# Side-chain swaps in an antibody Fv against a Candidatus Kaiserbacteria toxin

Target toxin: MRWPFTGLRIEWSEEKNLKLIRARGVSFDDVVRAIEEDQFIDLIPHWDERKYSHQKAIVVLLNGYIHVVPCVVDKEKVFFKTIFPSRKIAQKYLSNS

Starting Fv: VH: QVQLQQSGPEVVKPGASVKMSCKASGYTFTDYYLHWVRQKPGQGLDWIGYINPADGMTDYDEKFKGKATLTSDTSTSTAYMELSSLRSEDTAVYYCARNLVPRQPFTAFEYWGQGTLVTVSS VL: DIVMTQSPDSLAVSLGERVTMNCKSSQSLKLNKKNKDYLAWYQQKPGQSPKLLIYWASTRASGVPDRFSGSGSGTDFTLTISSVQAEDVAVYYCQQYLYSFTFGGGTKLEIK

Here is the predicted structure of the unmutated complex.
């Protein structure tokens, strides 16, 4: 799937990024690399679209497993909030392959 | 060297709650996820959920949501599971187990605690 | 969810015999076609907690005797004990850890 936000800046909290590296062994830099290498799998709406209509979630393969990256999108940027492994999303994508 | 020491057996009545512990030693507690597994008498193994002690992140098998609550205390290198609203069918041995690889929950379970027997009887 | 089916439910063999037991998953245990199989085998001796024997379908865990081997790929997996010893009396469980950590029902090994 192709990245739909070309021309927008990608931003995140470096404090959060360092915590993710320590706790989960993944980084927002890994997500950017996956996007640049056409390795992002999907872009899905936030699960509470009524309250968070401008929030999306990036589905990517990191360290051999499916991860989800909640993000906030506006006219200038995509802000990455966090990264977590998702067995529910993995189940959905693996069942359809 | 790696050891997961679980709390002693519990005998409780239906409707009660129980909180059991899993004390880790021989490795850096926050480097690895911990899993919890149920084994009913004479039966197989059911995965309950996991916790990442580094940040408190948890995930649960659907049938244990609302039943099991996983927490940890990094200052004591101890993980906890609380089971609520116990019924006779919750009588089982409950194990904690550690992943094979740091920071990756989707690997095999390399080290297991000795188990905590919970008996629910009227 | 992934269903893990083991066979046989039980077997009894003589010391020194070769034993095979099977585990079948309801779907492939590979994250993608080039990846490892997310499959483990555990031994549970009477009165003890489970012990990891095999992971990634065929990799023997540290300290596990080389008479234990795992094979198979995708949906069909086999645990083999090349020459059964008395201390191998146990229930053997397969487990998938691809996304739901489901265990098989177990195969009980006895010595006759």
């Amino acid at each position: 799937m192709r990245w739909p936000f070309t021309g927008l800046r990608i931003e995140w909290s470096e404090e959060k990024n360092l915590k993710l590296i320590r706790a989960r062994g993944v980084s927002f830099d890994d997500v950017v690399r996956a996007i640049e290498e056409d390795q992002f799998i999907d872009l899905i709406p936030h699960w509470d679209e009524r309250k968070y209509s401008h929030q999306k979630a990036i589905v990517v393969l990191l360290n051999g497993y499916i991860h989800v990256v909640p993000c906030v999108v506006d006219k200038e940027k995509v802000f990455f909030k966090t990264i977590f492994p998702s067995r529910k999303i993995a189940q959905k994508y693996l069942s359809n392959s | 060297q790696v050891q997961l020491q679980q709390s002693g057996p519990e005998v409780v009545k239906p409707g009660a709650s129980v909180k059991m512990s899993c004390k880790a030693s021989g490795y850096t507690f926050t480097d690895y996820y911990l899993h919890w597994v149920r084994q009913k008498p004479g039966q197989g193994l059911d995965w309950i959920g996991y916790i990442n002690p580094a940040d408190g992140m948890t995930d649960y098998d659907e049938k244990f949501k609302g039943k099991a609550t996983l927490t940890s205390d990094t200052s004591t290198s101890t993980a906890y599971m609380e089971l609520s609203s116990l019924r006779s069918e919750d009588t089982a041995v409950y194990y904690c187990a550690r992943n094979l690889v740091p920071r990756q929950p989707f690997t095999a379970f390399e080290y297991w605690g000795q188990g905590t027997l919970v008996t629910v009887s009227s | 969810d992934i269903v893990m089916t083991q066979s046989p439910d039980s077997l009894a063999v003589s010391l020194g015999e070769r034993v095979t037991m099977n585990c079948k998953s309801s779907q492939s245990l590979k994250l993608n076609k080039k990846n490892k199989d997310y499959l483990a085998w555990y031994q549970q001796k009477p009165g003890q907690s489970p012990k990891l024997l095999i992971y990634w379908a065929s990799t023997r865990a540290s300290g596990v005797p080389d008479r234990f081997s795992g094979s198979g790929s995708g949906t069909d997996f086999t645990l083999t004990i090349s020459s059964v010893q008395a201390e191998d009396v146990a229930v053997y469980y397969c487990q998938q850890y691809l996304y739901s950590f489901t265990f098989g029902g177990g195969t009980k090994l006895e010595i006759k």

The heavy chain met toxin Ala23, Arg24 and Pro85, the light chain met Gly64, Gln91 and Leu94, and both reached Tyr65 and Arg87. Numbering is sequential along each chain. All structures and binding effects were computed and would need experimental confirmation.

## Candidate 1

The heavy chain took asparagine in place of Asp55, salt-bridged to toxin Arg24, and phenylalanine in place of Met57, against Arg24 and Pro85. The light chain took glycine in place of Leu31 and serine in place of Tyr99, both against toxin Leu94. With these swaps, the Fv was expected to bind far less tightly. No reliable pose emerged, plausibly reflecting lost charge and hydrophobic surface.

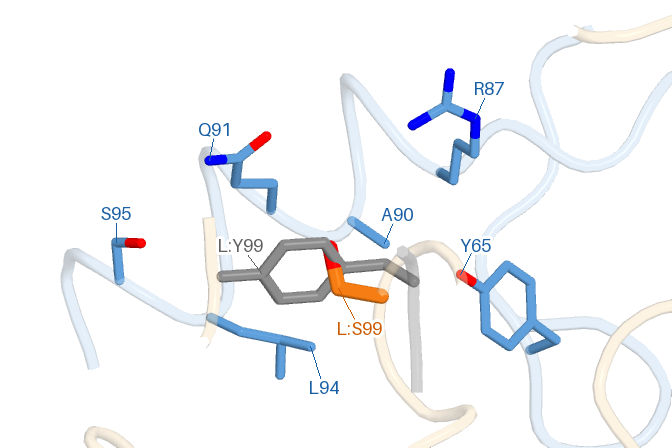
Light-chain serine (orange) in place of Tyr99 (gray), overlaid on the earlier pose beside toxin Arg87, Gln91 and Leu94 (blue). Each close-up shows one of several predicted models, with close polar atoms joined by dashes; the discussion ignores those that don't recur across predictions.

## Candidate 2

Heavy-chain asparagine in place of Asp59, toxin Arg87's salt-bridge partner, accompanied light-chain lysine, threonine and serine in place of Leu31, Asn32 and Tyr99. Only Asn32 had lacked steady contact. Due to these swaps, the predicted interaction was severely undermined. The Fv could not be placed reliably; removing an acid and adding a base may have suited this arginine-bearing site poorly.

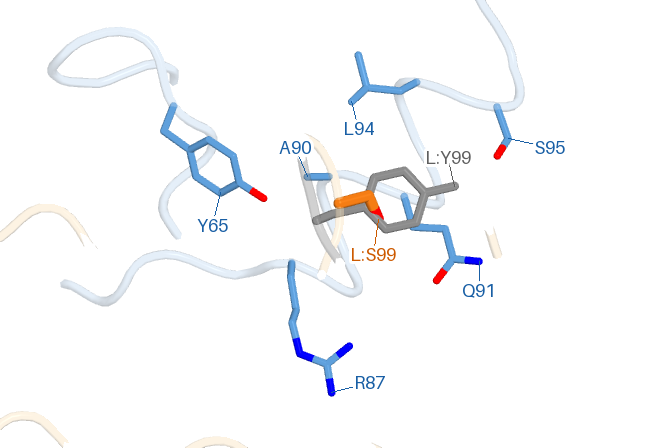
Light-chain serine in place of Tyr99, overlaid on the earlier pose near toxin Arg87 and Leu94.

## Candidate 3

Heavy-chain lysine, serine and glycine stood in place of Tyr33, which grazed toxin Arg24, and the salt-bridging Asp55 and Asp59. Light-chain methionine stood in place of Leu98, against toxin Leu94. The computed binding outlook was strongly negative. No dependable pose remained, perhaps because both toxin arginines lost their acids.

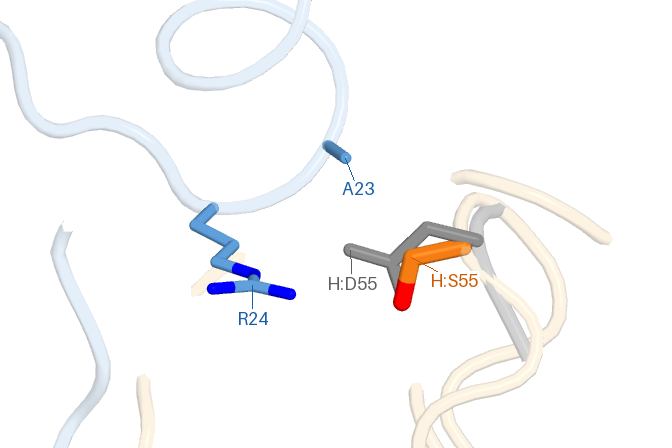
Heavy-chain serine in place of Asp55, overlaid on the earlier pose near toxin Ala23 and Arg24.

## Candidate 4

The heavy chain took lysine in place of Arg103, against toxin Ala23 and Arg24, plus aspartate and glycine in place of the noncontacting Gly56 and Ala108. Light-chain isoleucine stood in place of Leu31, against toxin Gly64, Tyr65 and Leu94. All told, this variant was predicted to bind more strongly, and became the working design. Ile31 kept only Tyr65, but Lys103 hydrogen-bonded to toxin Arg22's backbone, and light-chain Tyr99's backbone bonded to toxin Arg87. Either bond may have helped.

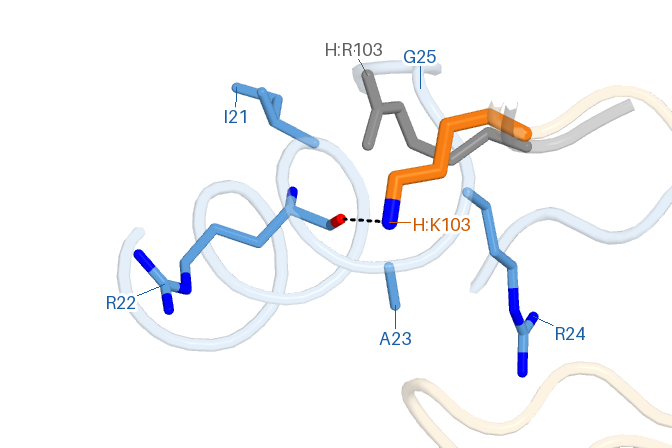
Heavy-chain lysine in place of Arg103, beside toxin Ile21 through Gly25.

## Candidate 5

Heavy-chain serine in place of Asp59, paired with toxin Arg87, joined light-chain leucine in place of Ile31, against toxin Tyr65. If these swaps went ahead, the working design was expected to remain much the better binder. Ser59 hydrogen-bonded to Arg87, and Leu31 added toxin Leu61 and Ile66, suggesting that a neutral bond and extra packing could not replace the salt bridge.

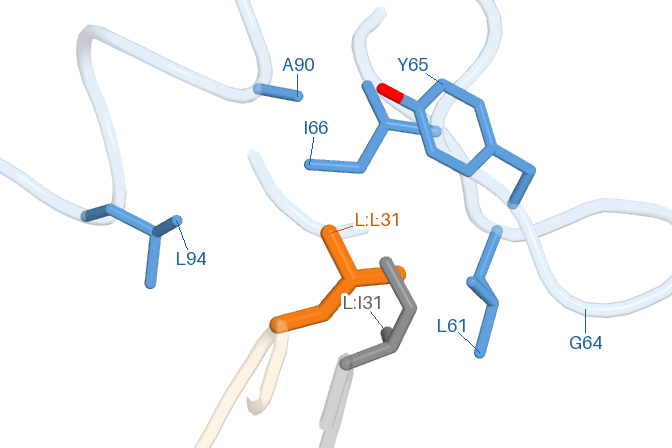
Light-chain leucine in place of Ile31, beside toxin Leu61, Tyr65 and Ile66.

## Candidate 6

The heavy chain took glycine in place of Asn52, bonded to toxin Ala23's backbone, and leucine in place of Phe106, against toxin Tyr65, Pro85 and Arg87. Light-chain arginine and asparagine stood in place of Gln27 and Tyr99, both near toxin Leu94. With these swaps, far looser binding was expected. Gly52 lost contact, Leu106 kept only Tyr65, and Asn99 released Arg87 and Leu94. These losses probably outweighed Arg27's packing against toxin Leu94 and Ser95.

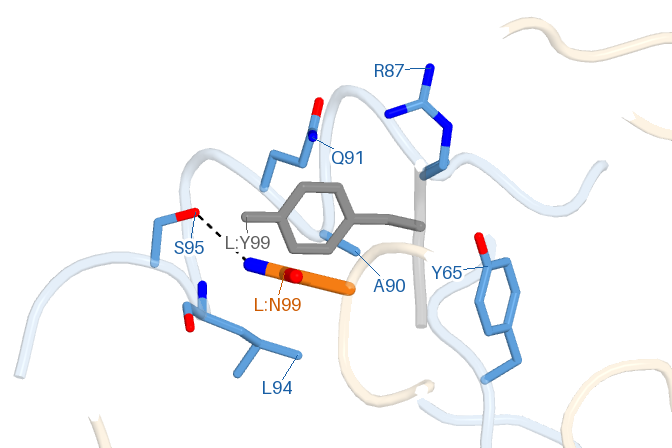
Light-chain asparagine in place of Tyr99, beside toxin Arg87, Ala90 and Gln91.

## Candidate 7

Heavy-chain lysine and tyrosine stood in place of Asn52 and Asp55, which held toxin Ala23 and Arg24. Light-chain tryptophan and glutamine stood in place of Ser100 and Phe101, both beside toxin Arg87. Due to these swaps, the modelled interaction was greatly weakened. The pose changed: Lys52 and Tyr55 met toxin Asp42, and Trp100 reached toxin Asp74. The bulkier residues may not have fitted the original site.

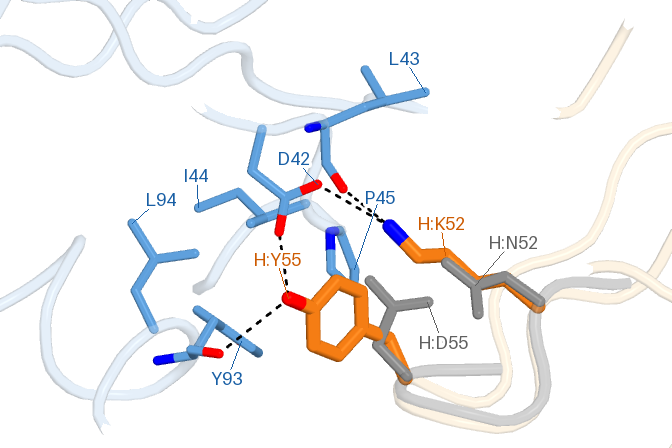
Heavy-chain lysine and tyrosine in place of Asn52 and Asp55 near toxin Asp42 and Tyr93, with the old binder overlaid on the new pose.

## Candidate 8

The light chain took leucine in place of Tyr38, which touched toxin Tyr65 and bonded to Gly64's backbone, and methionine in place of the noncontacting Tyr97. The predicted binding outlook was positive, and both swaps were kept. Leu38 retained Tyr65, Met97 grazed it, and light-chain Ile31 gained toxin Leu61. Smaller nonpolar residues may have fitted this patch well enough to offset the lost hydrogen bond.

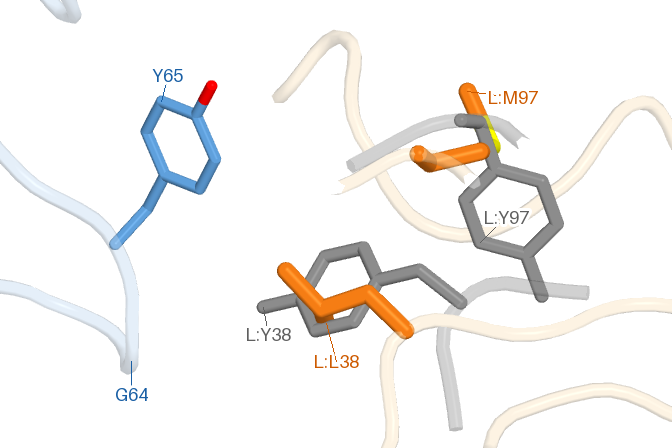
Light-chain leucine and methionine in place of Tyr38 and Tyr97, beside toxin Gly64 and Tyr65.

## Candidate 9

Heavy-chain valine, tyrosine and isoleucine stood in place of Asn52, Asp55 and Lys103, the polar partners of toxin Arg22 through Arg24. Light-chain alanine stood in place of Tyr99, along the toxin's Arg87 helix. All told, the variant was computed to bind far more weakly. It found no convincing pose, plausibly because polar bonds and aromatic packing were removed together.

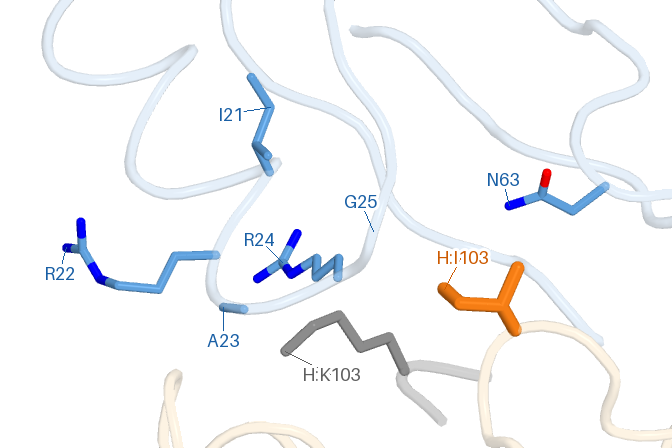
Heavy-chain isoleucine in place of Lys103, overlaid on the earlier pose near toxin Arg22 and Arg24.

## Candidate 10

Heavy-chain arginine returned in place of Lys103, bonded to toxin Arg22. The light chain took tyrosine in place of Leu38, against toxin Tyr65, plus glycine and serine in place of Asn32 and Asn35, which brushed toxin Leu61. If made, these swaps were predicted to leave the working design far ahead. Tyr38 regained toxin Gly64 but missed Tyr65, and Arg103 lacked the Arg22 bond; both losses may have mattered.

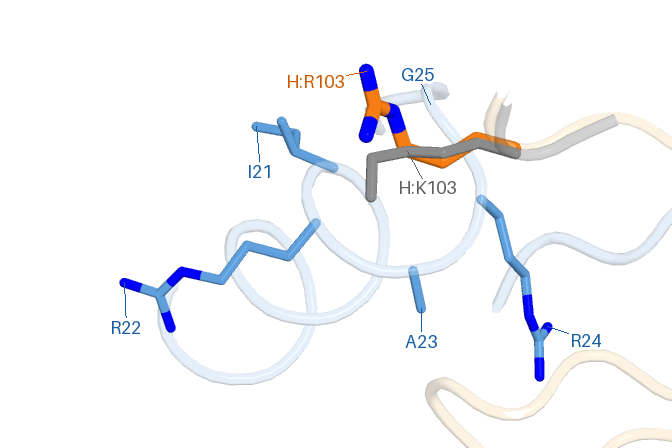
Heavy-chain arginine in place of Lys103, beside toxin Arg22 through Gly25.

## Candidate 11

The heavy chain took leucine in place of Asn52, bonded to toxin Ala23, and serine in place of Asp55, paired with toxin Arg24. With this pair, the Fv was expected to bind much less tightly. Its placement became uncertain, suggesting that one or both polar contacts anchored it.

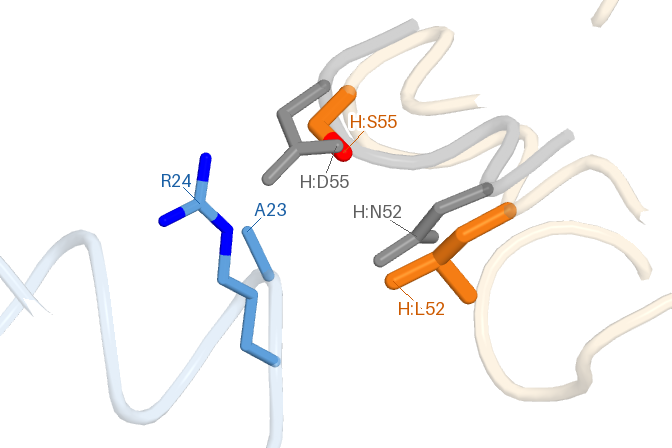
Heavy-chain leucine and serine in place of Asn52 and Asp55, beside toxin Ala23 and Arg24.

## Candidate 12

Tyrosines stood in place of heavy-chain Lys103, bonded to toxin Arg22, and light-chain Ile31, against toxin Leu61, Tyr65 and Ile66. Tryptophans stood in place of heavy-chain Phe106, against Tyr65, and light-chain Tyr99, along toxin Arg87's helix. Due to these swaps, the predicted interaction was badly undermined. Trp106 and Tyr31 spread further, but Tyr103 lost the Arg22 bond and Trp99 lost toxin Leu94. Added bulk apparently could not compensate.

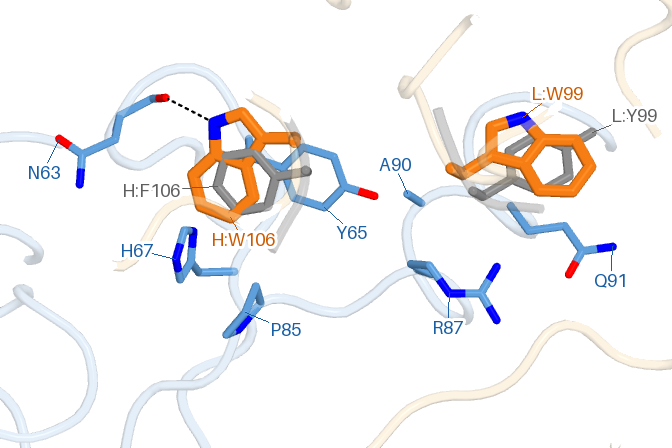
Tryptophans in place of light-chain Tyr99 and heavy-chain Phe106, beside toxin Tyr65 and Arg87.

## Candidate 13

Heavy-chain arginine and leucine stood in place of Tyr33 and Phe106, with light-chain leucine and valine in place of Ile31 and Leu98. Tyr33 had grazed toxin Arg24; the others contacted toxin Tyr65. The modelled binding outlook was sharply negative. No trustworthy pose emerged, leaving repulsion near Arg24 and poorer packing around Tyr65 as conjectures.

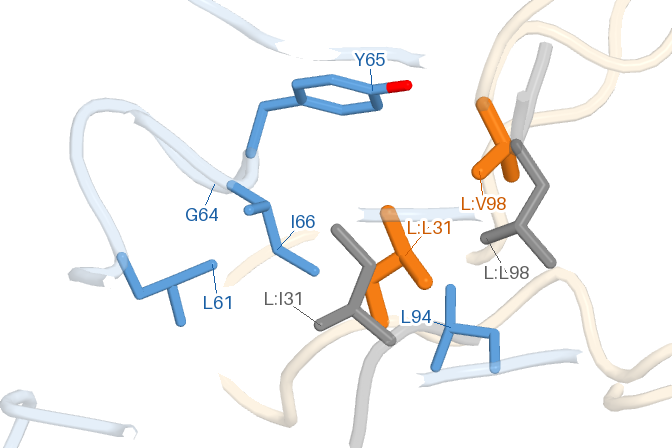
Light-chain leucine and valine in place of Ile31 and Leu98, overlaid on the earlier pose near toxin Tyr65 and Leu94.

## Candidate 14

Heavy-chain phenylalanine and methionine stood in place of Tyr33, skimming toxin Arg24, and the noncontacting Leu34. Light-chain methionine and phenylalanine stood in place of Ile31 and Met97, both near toxin Tyr65. All told, the variant was predicted to bind more strongly and was carried forward. Met31 added toxin Leu94, and heavy-chain Gln104 reached toxin Asn63. Methionine's flexible reach may have helped, although no swap was isolated.

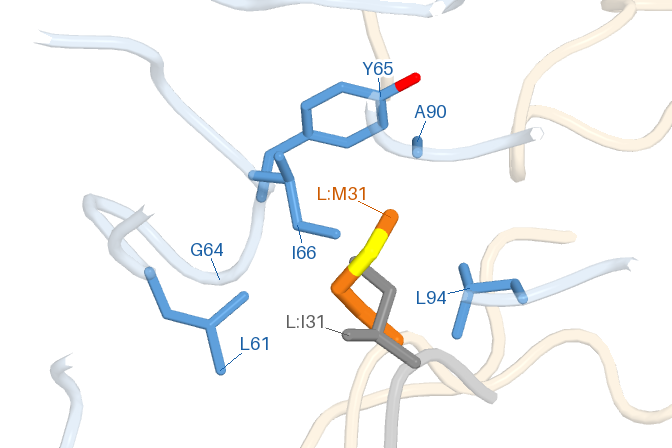
Light-chain methionine in place of Ile31, beside toxin Leu61, Tyr65 and Leu94.

## Candidate 15

Heavy-chain isoleucine and serine stood in place of the salt-bridging Asp55 and Asp59. The light chain took tyrosine in place of Lys34, brushing toxin Gln39, and methionine in place of Leu38, against toxin Tyr65. If adopted, these swaps were expected to fall far short of the working design. The pose was unresolved, probably reflecting the missing acids.

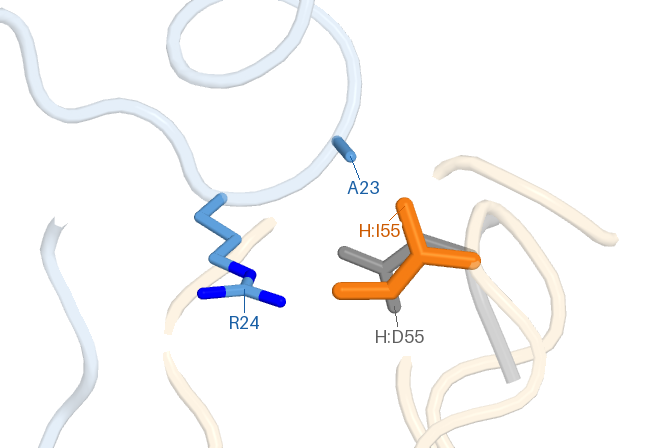
Heavy-chain isoleucine in place of Asp55, overlaid on the earlier pose near toxin Ala23 and Arg24.

## Candidate 16

Heavy-chain threonine in place of Pro105, grazing toxin Pro85, accompanied light-chain isoleucine in place of Phe101, against toxin Arg87. With these swaps, the Fv was expected to bind less tightly. Both positions kept their partners, so the contacts did not explain the decline.

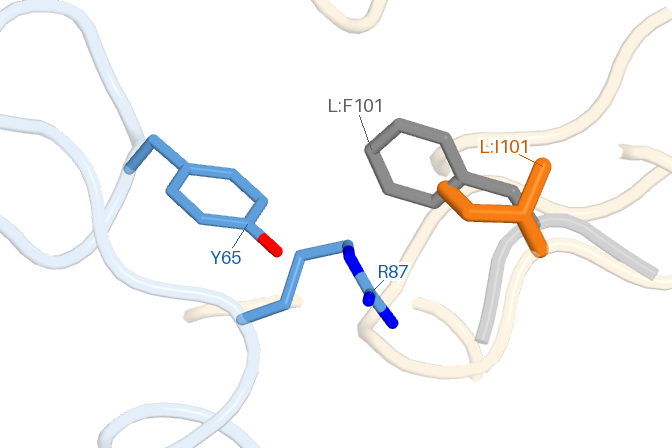
Light-chain isoleucine in place of Phe101, beside toxin Tyr65 and Arg87.

## The final design and what the predictions favored

Candidate 14, which inherited swaps from candidates 4 and 8, was best overall, with predicted binding far better than the starting Fv's.

Final Fv: VH: QVQLQQSGPEVVKPGASVKMSCKASGYTFTDYFMHWVRQKPGQGLDWIGYINPADDMTDYDEKFKGKATLTSDTSTSTAYMELSSLRSEDTAVYYCARNLVPKQPFTGFEYWGQGTLVTVSS VL: DIVMTQSPDSLAVSLGERVTMNCKSSQSLKMNKKNKDLLAWYQQKPGQSPKLLIYWASTRASGVPDRFSGSGSGTDFTLTISSVQAEDVAVYYCQQFLYSFTFGGGTKLEIK

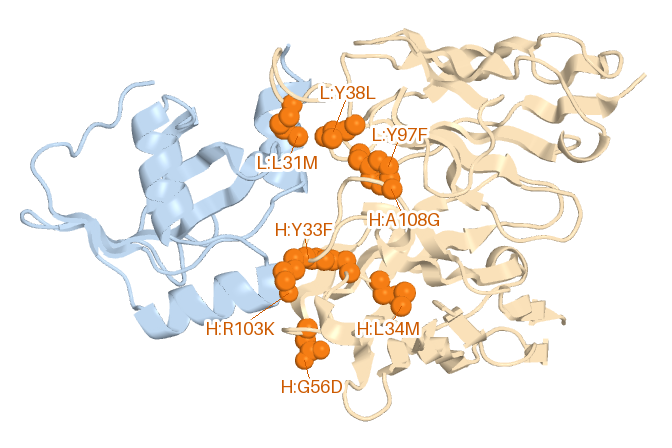
The final complex, with the toxin pale blue, the Fv pale orange and changed side chains as orange spheres.

On the heavy chain, the predictions favored aspartates at 55 and 59 to balance toxin Arg24 and Arg87, with Asn52 and Lys103 donating hydrogen bonds to the toxin backbone at Ala23 and Arg22. Around toxin Tyr65, they favored nonpolar packing from heavy-chain Phe106 and light-chain Met31 and Leu38, while light-chain Tyr99 laid an aromatic ring along the toxin's Arg87 helix.

They disfavored removing either acid, replacing those donors, shrinking Phe106 or Tyr99, and adding several large aromatics at once. Because swaps always came in groups, each single-position preference remained an inference.